# Side-chain replacements in a minibinder against a Pseudonocardiaceae antibiotic biosynthesis monooxygenase family protein

Target sequence: MAAVRVVVNIHVKPGDEDALKEAWKSTYEWANAQRGCIQYELLQSTTTLSNFAMLEHWADEEVYEEHWEAERGREIPYAHLLDWGERLTGRDGVEFYEQKYYRQVDGRWQPVEEG

Starting minibinder, 93 residues: MREKLKEMAKILEEMSKDFPQLHLVYQSAKYNVGQQKEDEPSPEMLQYVSDVHGYVKSFVERNIKPKGNKSKEDLKGLELFEKFEKLAKEVLS

Predicted complex (target, then binder):
């Protein structure tokens, strides 16, 4: 079963960071109640406070598709706070990732073959 | 002008069905277009349209146009983006 890992890079209008965090609370509760949700978190950059990332981890493609169907019909409570300005155009908001595995060998993290 | 903005949001909705990466910008557009009551866009709305056009264009150029073997969804997305971009340019002209 292939896990689905998502990073959503979002930019908030300067000054609306706390409003974003408050509005996002219902999304946290909503997403974490869904079948197969392993991780659904909001992170804030410590150096550029208006930059956030959503980290998602879903058990497999089936549960992710269920989530996406529910998300498609949902009004996003923080969408009005988002900044789409020119400085952001080189970076897409939602990115899907292939799961990678690492092990420590002699105190260093090294990639391993699937297993 | 309002009708063009509404059509742009509808195009984003349609694109977001095949490209989840556009879901948040669609939701943003739905909200902002819904707040536009006058037919003539405010300066803030014009800046918003410019920003969103640049964002969607960057997505298309990085994630759809470079593909050598485009899916049916990719080709539909390109067609929708052409319509979206034409409307954006009309609004901003």
């Amino acid at each position: 079963m292939a896990a689905v890992r998502v990073v959503v890079n979002i930019h908030v209008k300067p000054g609306d960071e706390d409003a974003l965090k408050e509005a996002w609370k219902s999304t946290y509760e909503w997403a974490n109640a869904q079948r197969g949700c392993i991780q659904y978190e909001l992170l804030q950059s410590t150096t550029t406070l208006s930059n956030f990332a959503m980290l998602e981890h879903w058990a497999d493609e089936e549960v992710y598709e269920e989530h996406w169907e529910a998300e498609r019909g949902r009004e996003i409570p923080y969408a009005h706070l988002l900044d789409w300005g020119e400085r952001l155009t080189g970076r897409d908001g939602v990115e899907f990732y292939e799961q990678k595995y690492y092990r420590q060998v002699d105190g260093r993290w090294q990639p391993v073959e699937e297993g | 002008m309002r009708e063009k903005l509404k059509e742009m949001a509808k195009i984003l909705e349609e694109m977001s069905k095949d490209f989840p990466q556009l879901h948040l910008v669609y939701q943003s557009a739905k909200y902002n277009v819904g707040q536009q009551k006058e037919d003539e866009p405010s300066p803030e709305m014009l800046q918003y349209v410019s920003d969103v056009h640049g964002y969607v264009k960057s997505f298309v150029e990085r994630n759809i146009k470079p593909k050598g073997n485009k899916s049916k969804e990719d080709l539909k997305g390109l067609e929708l983006f052409e319509k979206f971009e034409k409307l954006a340019k009309e609004v901003l002209s």

The site on this monooxygenase family protein combined helical residues (W68, E71, R72, H80), loop residues (R74, I76, Y78, L82, D83, W84, D92) and the strand residue F96. Binder helix 2 lay across it, while helix 3 faced target D83 to G85 and D92. All structures and binding outcomes here were computed, not measured.

Each round altered the reference, meaning the best design so far, and was compared with it.

## Round 1: H53F

H53F was predicted to be neutral and was not kept. Neither histidine nor phenylalanine at this helix 3 position made lasting contact with the target. A hydrogen bond from binder N63 to target D92 disappeared without evident cost.

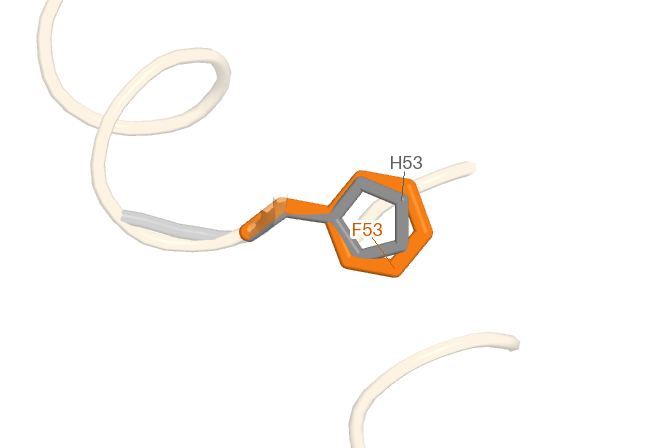
H53F, with the old side chain gray and the new one orange; target residues, blue in close-ups, were too distant to draw. These views use one predicted model apiece and draw its polar contacts as dashes; the description keeps to bonds found in a majority of the models.

## Round 2: H23F + N63K

Predicted affinity was higher with H23F + N63K, which became the reference. On helix 2, F23 rested against target W68, E71, R72 and I76, as histidine had. On helix 3, K63 gave up the asparagine's hydrogen bond to target D92. Phenylalanine may better suit a surface of nonpolar groups and the aliphatic stems of charged residues, although neither replacement was tested alone.

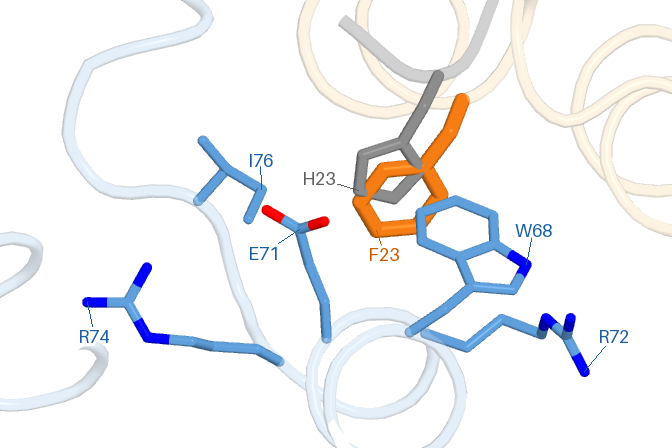
H23F among target W68, E71, R72, R74 and I76.

## Round 3: Q27L

Q27L was predicted to impair binding severely and was discarded. On helix 2, leucine preserved contact with target I76 but could not reproduce glutamine's hydrogen bonds to the backbone of R74 and I76. Binder L24 and Y55 also parted from target I76 and D92, respectively. A new salt bridge between binder K63 and target D92 did not compensate, suggesting that the glutamine amide anchored the helix to the loop.

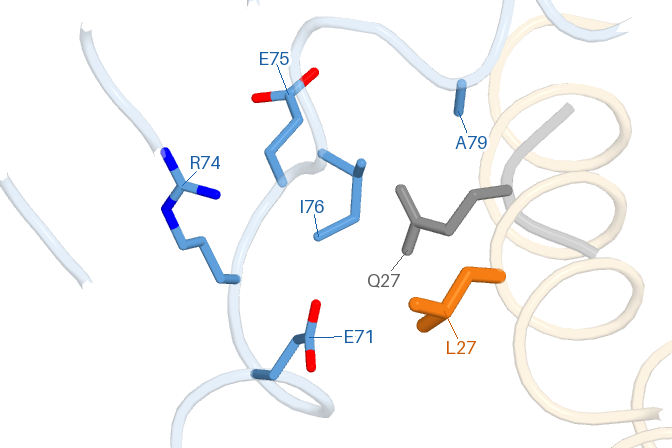
Q27L beside target R74, E75 and I76.

## Round 4: V25F

With V25F, predicted affinity was much lower, so valine stayed. This helix 2 position still touched target W84, but binder V52 and Y55 no longer did. The bulky ring probably kept helix 3 from closing around the tryptophan, outweighing any relief from separating the like charges of binder D51 and target D83.

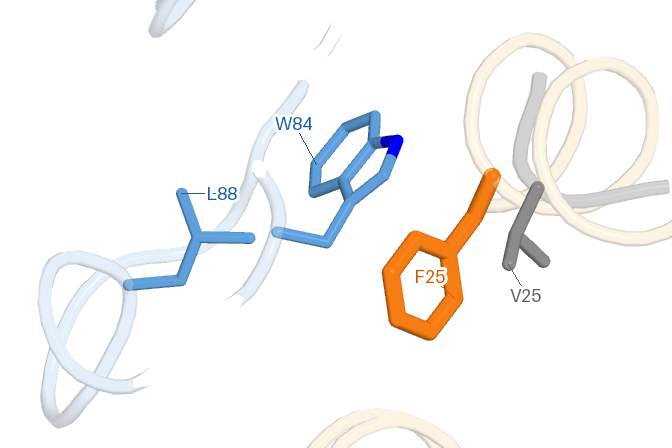
V25F with target W84 and L88.

## Round 5: F23W + S28D

F23W + S28D was predicted to be strongly deleterious and was dropped. W23 had the same partners as phenylalanine. D28, also on helix 2, retained serine's contact with target A79 and hydrogen bond to W84, but no longer nestled against the indole. Binder Q27 lost its bond to target R74, and binder D51 drew away from D83 and W84. Either added bulk or added charge could have disturbed the fit.

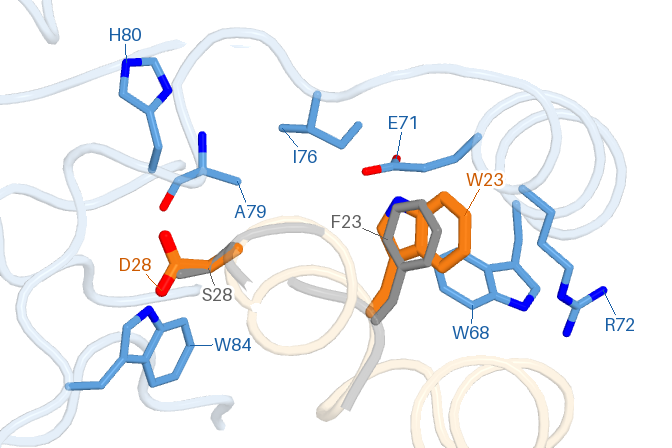
F23W + S28D with target W68, R72, I76, A79 and W84.

## Round 6: N32H

N32H was predicted to improve binding and was carried forward. Asparagine at this helix 2 position had no persistent partner, whereas histidine formed a hydrogen bond to the backbone of target H80. The imidazole plausibly spanned a gap that the shorter amide could not.

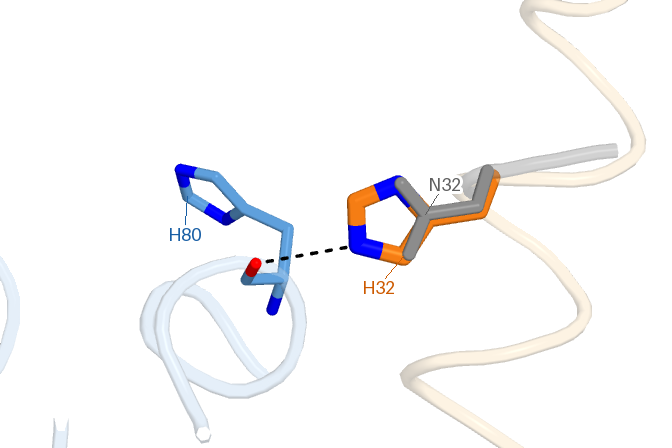
N32H next to target H80.

## Round 7: Q27E + S28D

Predicted affinity was far lower for Q27E + S28D, and the reference stood. Binder Q27 had bonded to the target backbone at R74 and I76, and binder S28 to target W84. The variant could not be placed reliably, leaving its contacts unknown. Adjacent carboxylates may be unsuitable here because they are costly to bury and normally cannot donate hydrogen bonds.

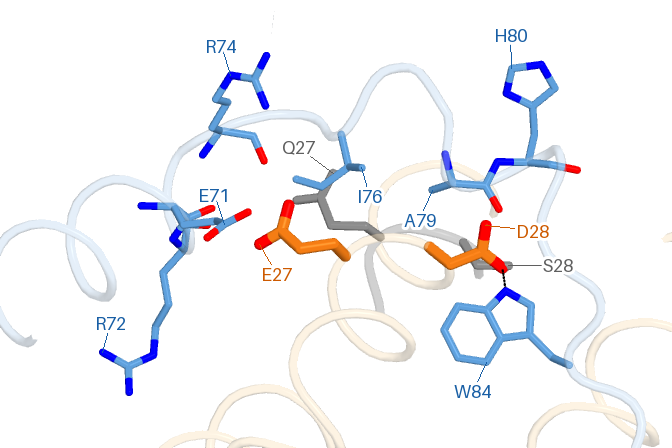
Q27E + S28D with target R74, I76, A79 and W84.

## Round 8: K17N + P20Q

K17N + P20Q was predicted to be beneficial, and both replacements entered the reference. On helix 1, K17 had bonded to target R72 through its backbone, whereas N17 used its side chain. On helix 2, Q20 kept proline's contact with target W68 and added a hydrogen bond to Y64. Either amide, or both, could account for the gain.

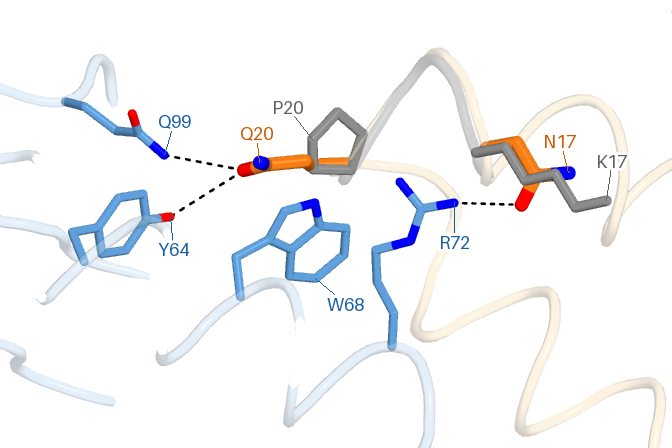
K17N + P20Q near target Y64, W68 and R72.

## Round 9: Q27V + S58W

Q27V + S58W was predicted to impair binding greatly and was rejected. Valine touched target I76 and A79 but lacked glutamine's backbone bonds. On helix 3, W58 lay against target R91 and D92, where serine had only grazed D92. Binder L24 lost target I76 and Y78, and binder H32 lost its bond to H80. The result resembled Q27L, although the tryptophan may have contributed.

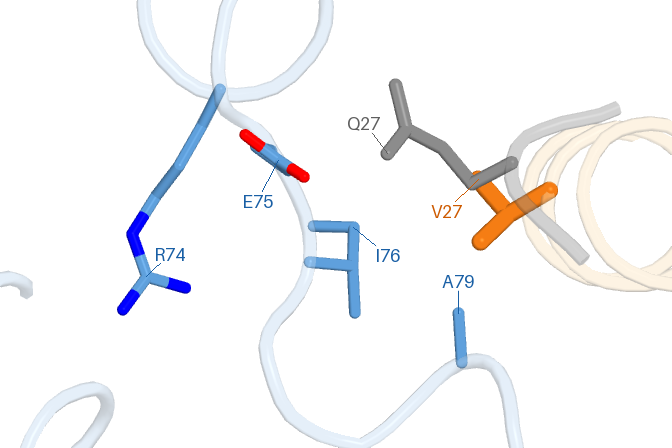
Q27V facing target R74, E75, I76 and A79.

## Round 10: Q27I + Y55I

Q27I + Y55I gave much lower predicted affinity and was not adopted. It removed both the loop-binding amide and a helix 3 ring that had leaned on target W84 and D92. No dependable binding geometry emerged, so contacts could not apportion the loss.

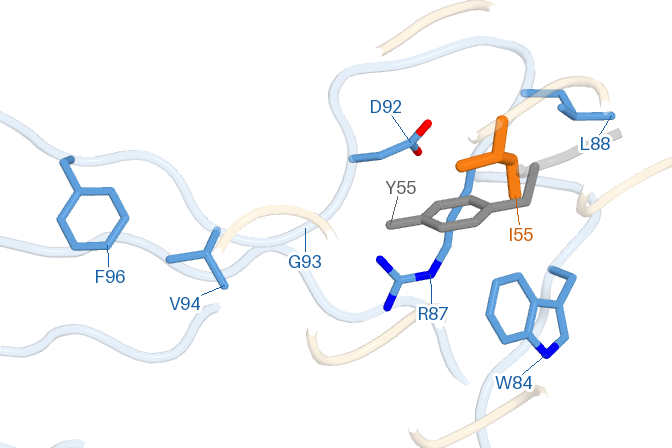
Y55I with target W84, L88, D92 and V94.

## Round 11: H32N

The reversion H32N was predicted to be deleterious, and histidine remained. Asparagine neither bonded to the backbone of target H80 nor rested against that residue, and binder Y55 lost touch with target D92. This mirrored round 6, supporting a role for histidine's reach.

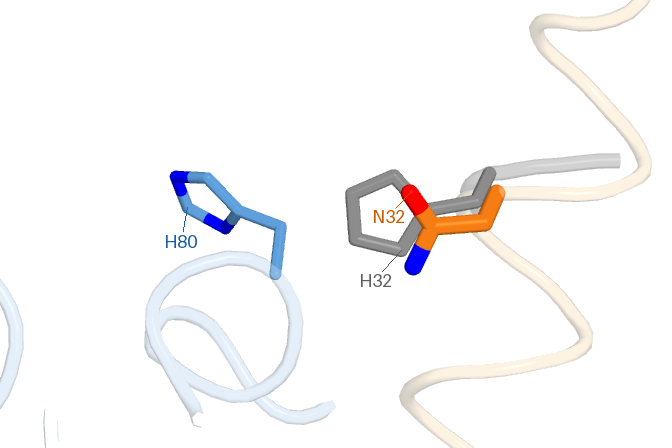
H32N beside target H80.

## Round 12: L24A + Y48V

L24A + Y48V was predicted to be highly deleterious and was set aside. On helix 2, L24 had sat among target I76, Y78, L82 and W84, of which alanine reached only W84. On helix 3, V48 lost tyrosine's contact with W84. Binder S28 gained a bond to the target A79 backbone, but binder H32 lost its bond to H80 and Y55 its contact with D92. Together, the smaller side chains probably left the hydrophobic surface poorly covered.

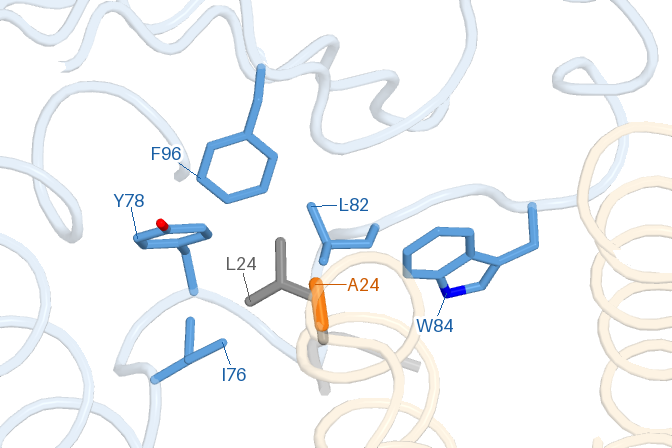
L24A among target I76, Y78, L82 and W84.

## Round 13: H32T + R62E

Predicted affinity was lower with H32T + R62E, leaving the reference unchanged. Threonine, like asparagine, failed to engage target H80. On helix 3, E62 abolished arginine's salt bridge with target D92, as expected of a charge reversal. Both losses may have mattered.

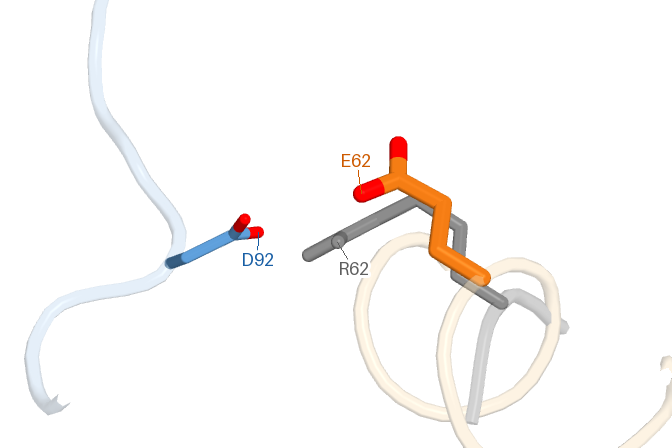
R62E opposite target D92.

## Round 14: L24Y

L24Y was predicted to impair binding, so leucine was retained. Tyrosine kept all of leucine's partners, reached target V94 and F96, and hydrogen-bonded to E71, while binder Q20 lost its bond to target Y64. These contacts did not clearly explain the result; the larger, more polar ring may have strained the fit.

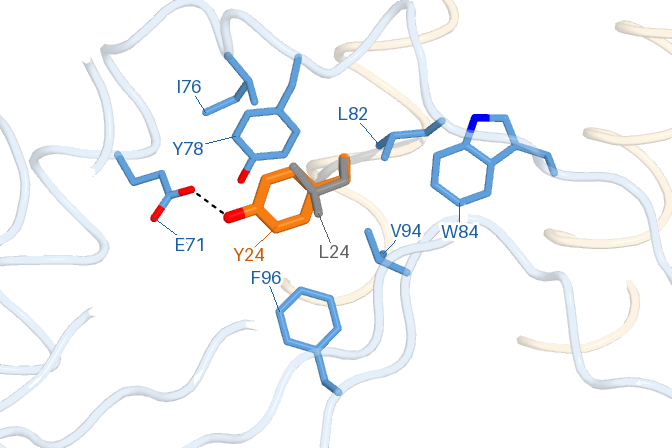
L24Y with target E71, I76, Y78, W84, V94 and F96.

## Round 15: Q20A + V25A

For Q20A + V25A, predicted affinity was far lower, and neither replacement was kept. A20 still met target W68 but could not bond to Y64, and A25 still met W84. Binder V52 and Y55 separated from target W84 and D92, respectively, and binder H32 lost its bond to H80. Taken with V25F, this suggested a narrow size preference at position 25, although Q20A may have shared the cost.

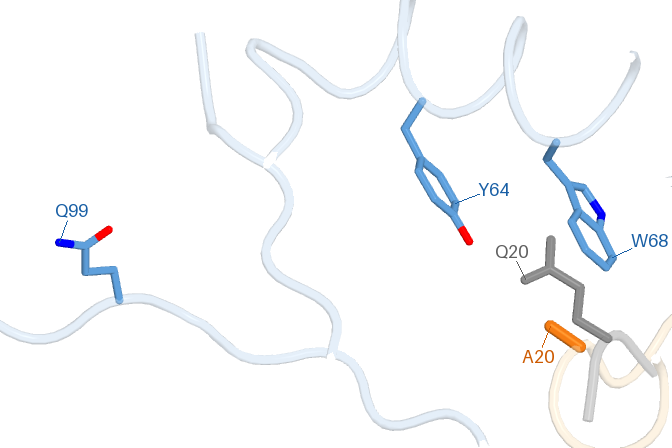
Q20A near target Y64, W68 and Q99.

## Round 16: N17K + F23Q

N17K + F23Q was predicted to be deleterious and was not retained. K17 returned to bonding target R72 through its own backbone. Q23 only brushed target W68, E71 and R72 and lost I76. This was consistent with a preference for a nonpolar ring at position 23, but did not isolate it.

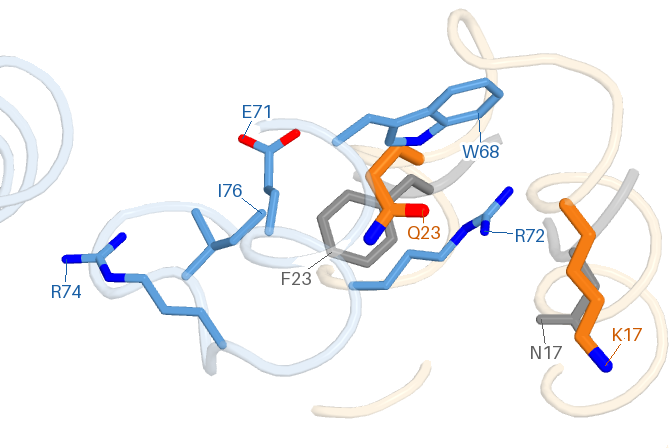
N17K + F23Q with target W68, E71, R72 and I76.

## Final design: K17N + P20Q + H23F + N32H + N63K

The best design was the reference established in round 8. Its predicted affinity was much higher than that of the start, and its interface was modelled with confidence.

Final sequence: MREKLKEMAKILEEMSNDFQQLFLVYQSAKYHVGQQKEDEPSPEMLQYVSDVHGYVKSFVERKIKPKGNKSKEDLKGLELFEKFEKLAKEVLS

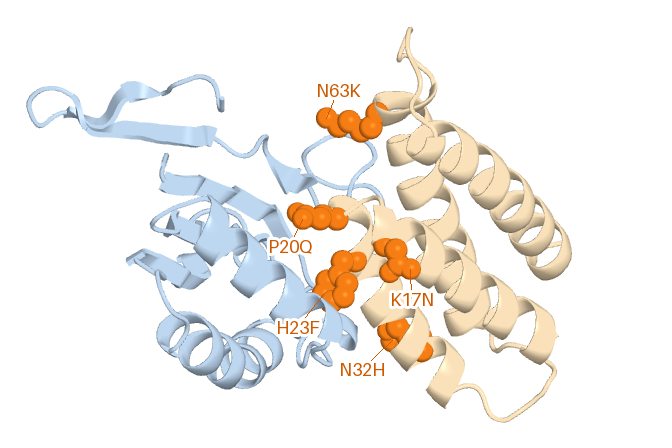
The final complex, with the target pale blue, the binder pale orange and side chains differing from the start as orange spheres.

## What the target wants from a binder

The predictions favored an interface carried by binder helix 2. Glutamine at 27 bonded to the target backbone at R74 and I76, and every variant lacking it fared far worse. Leucine at 24 suited the hydrophobic patch of target I76, Y78, L82 and W84. Valine at 25 and a small serine at 28 surrounded W84 together with binder Y48, V52 and Y55 from helix 3.

Around this core, the predictions favored histidine at 32 for reaching target H80. Paired replacements gave less direct support to phenylalanine at 23 against target W68 and I76, amides at 17 and 20 for target R72 and Y64, and arginine at 62 opposite target D92.

The predictions argued against aromatic bulk at binder 24 or 25 and aliphatic residues at 27 and, from paired replacements only, against alanine at 24 or 25 and acids at 27 or 28. Extra contacts did not by themselves raise predicted affinity.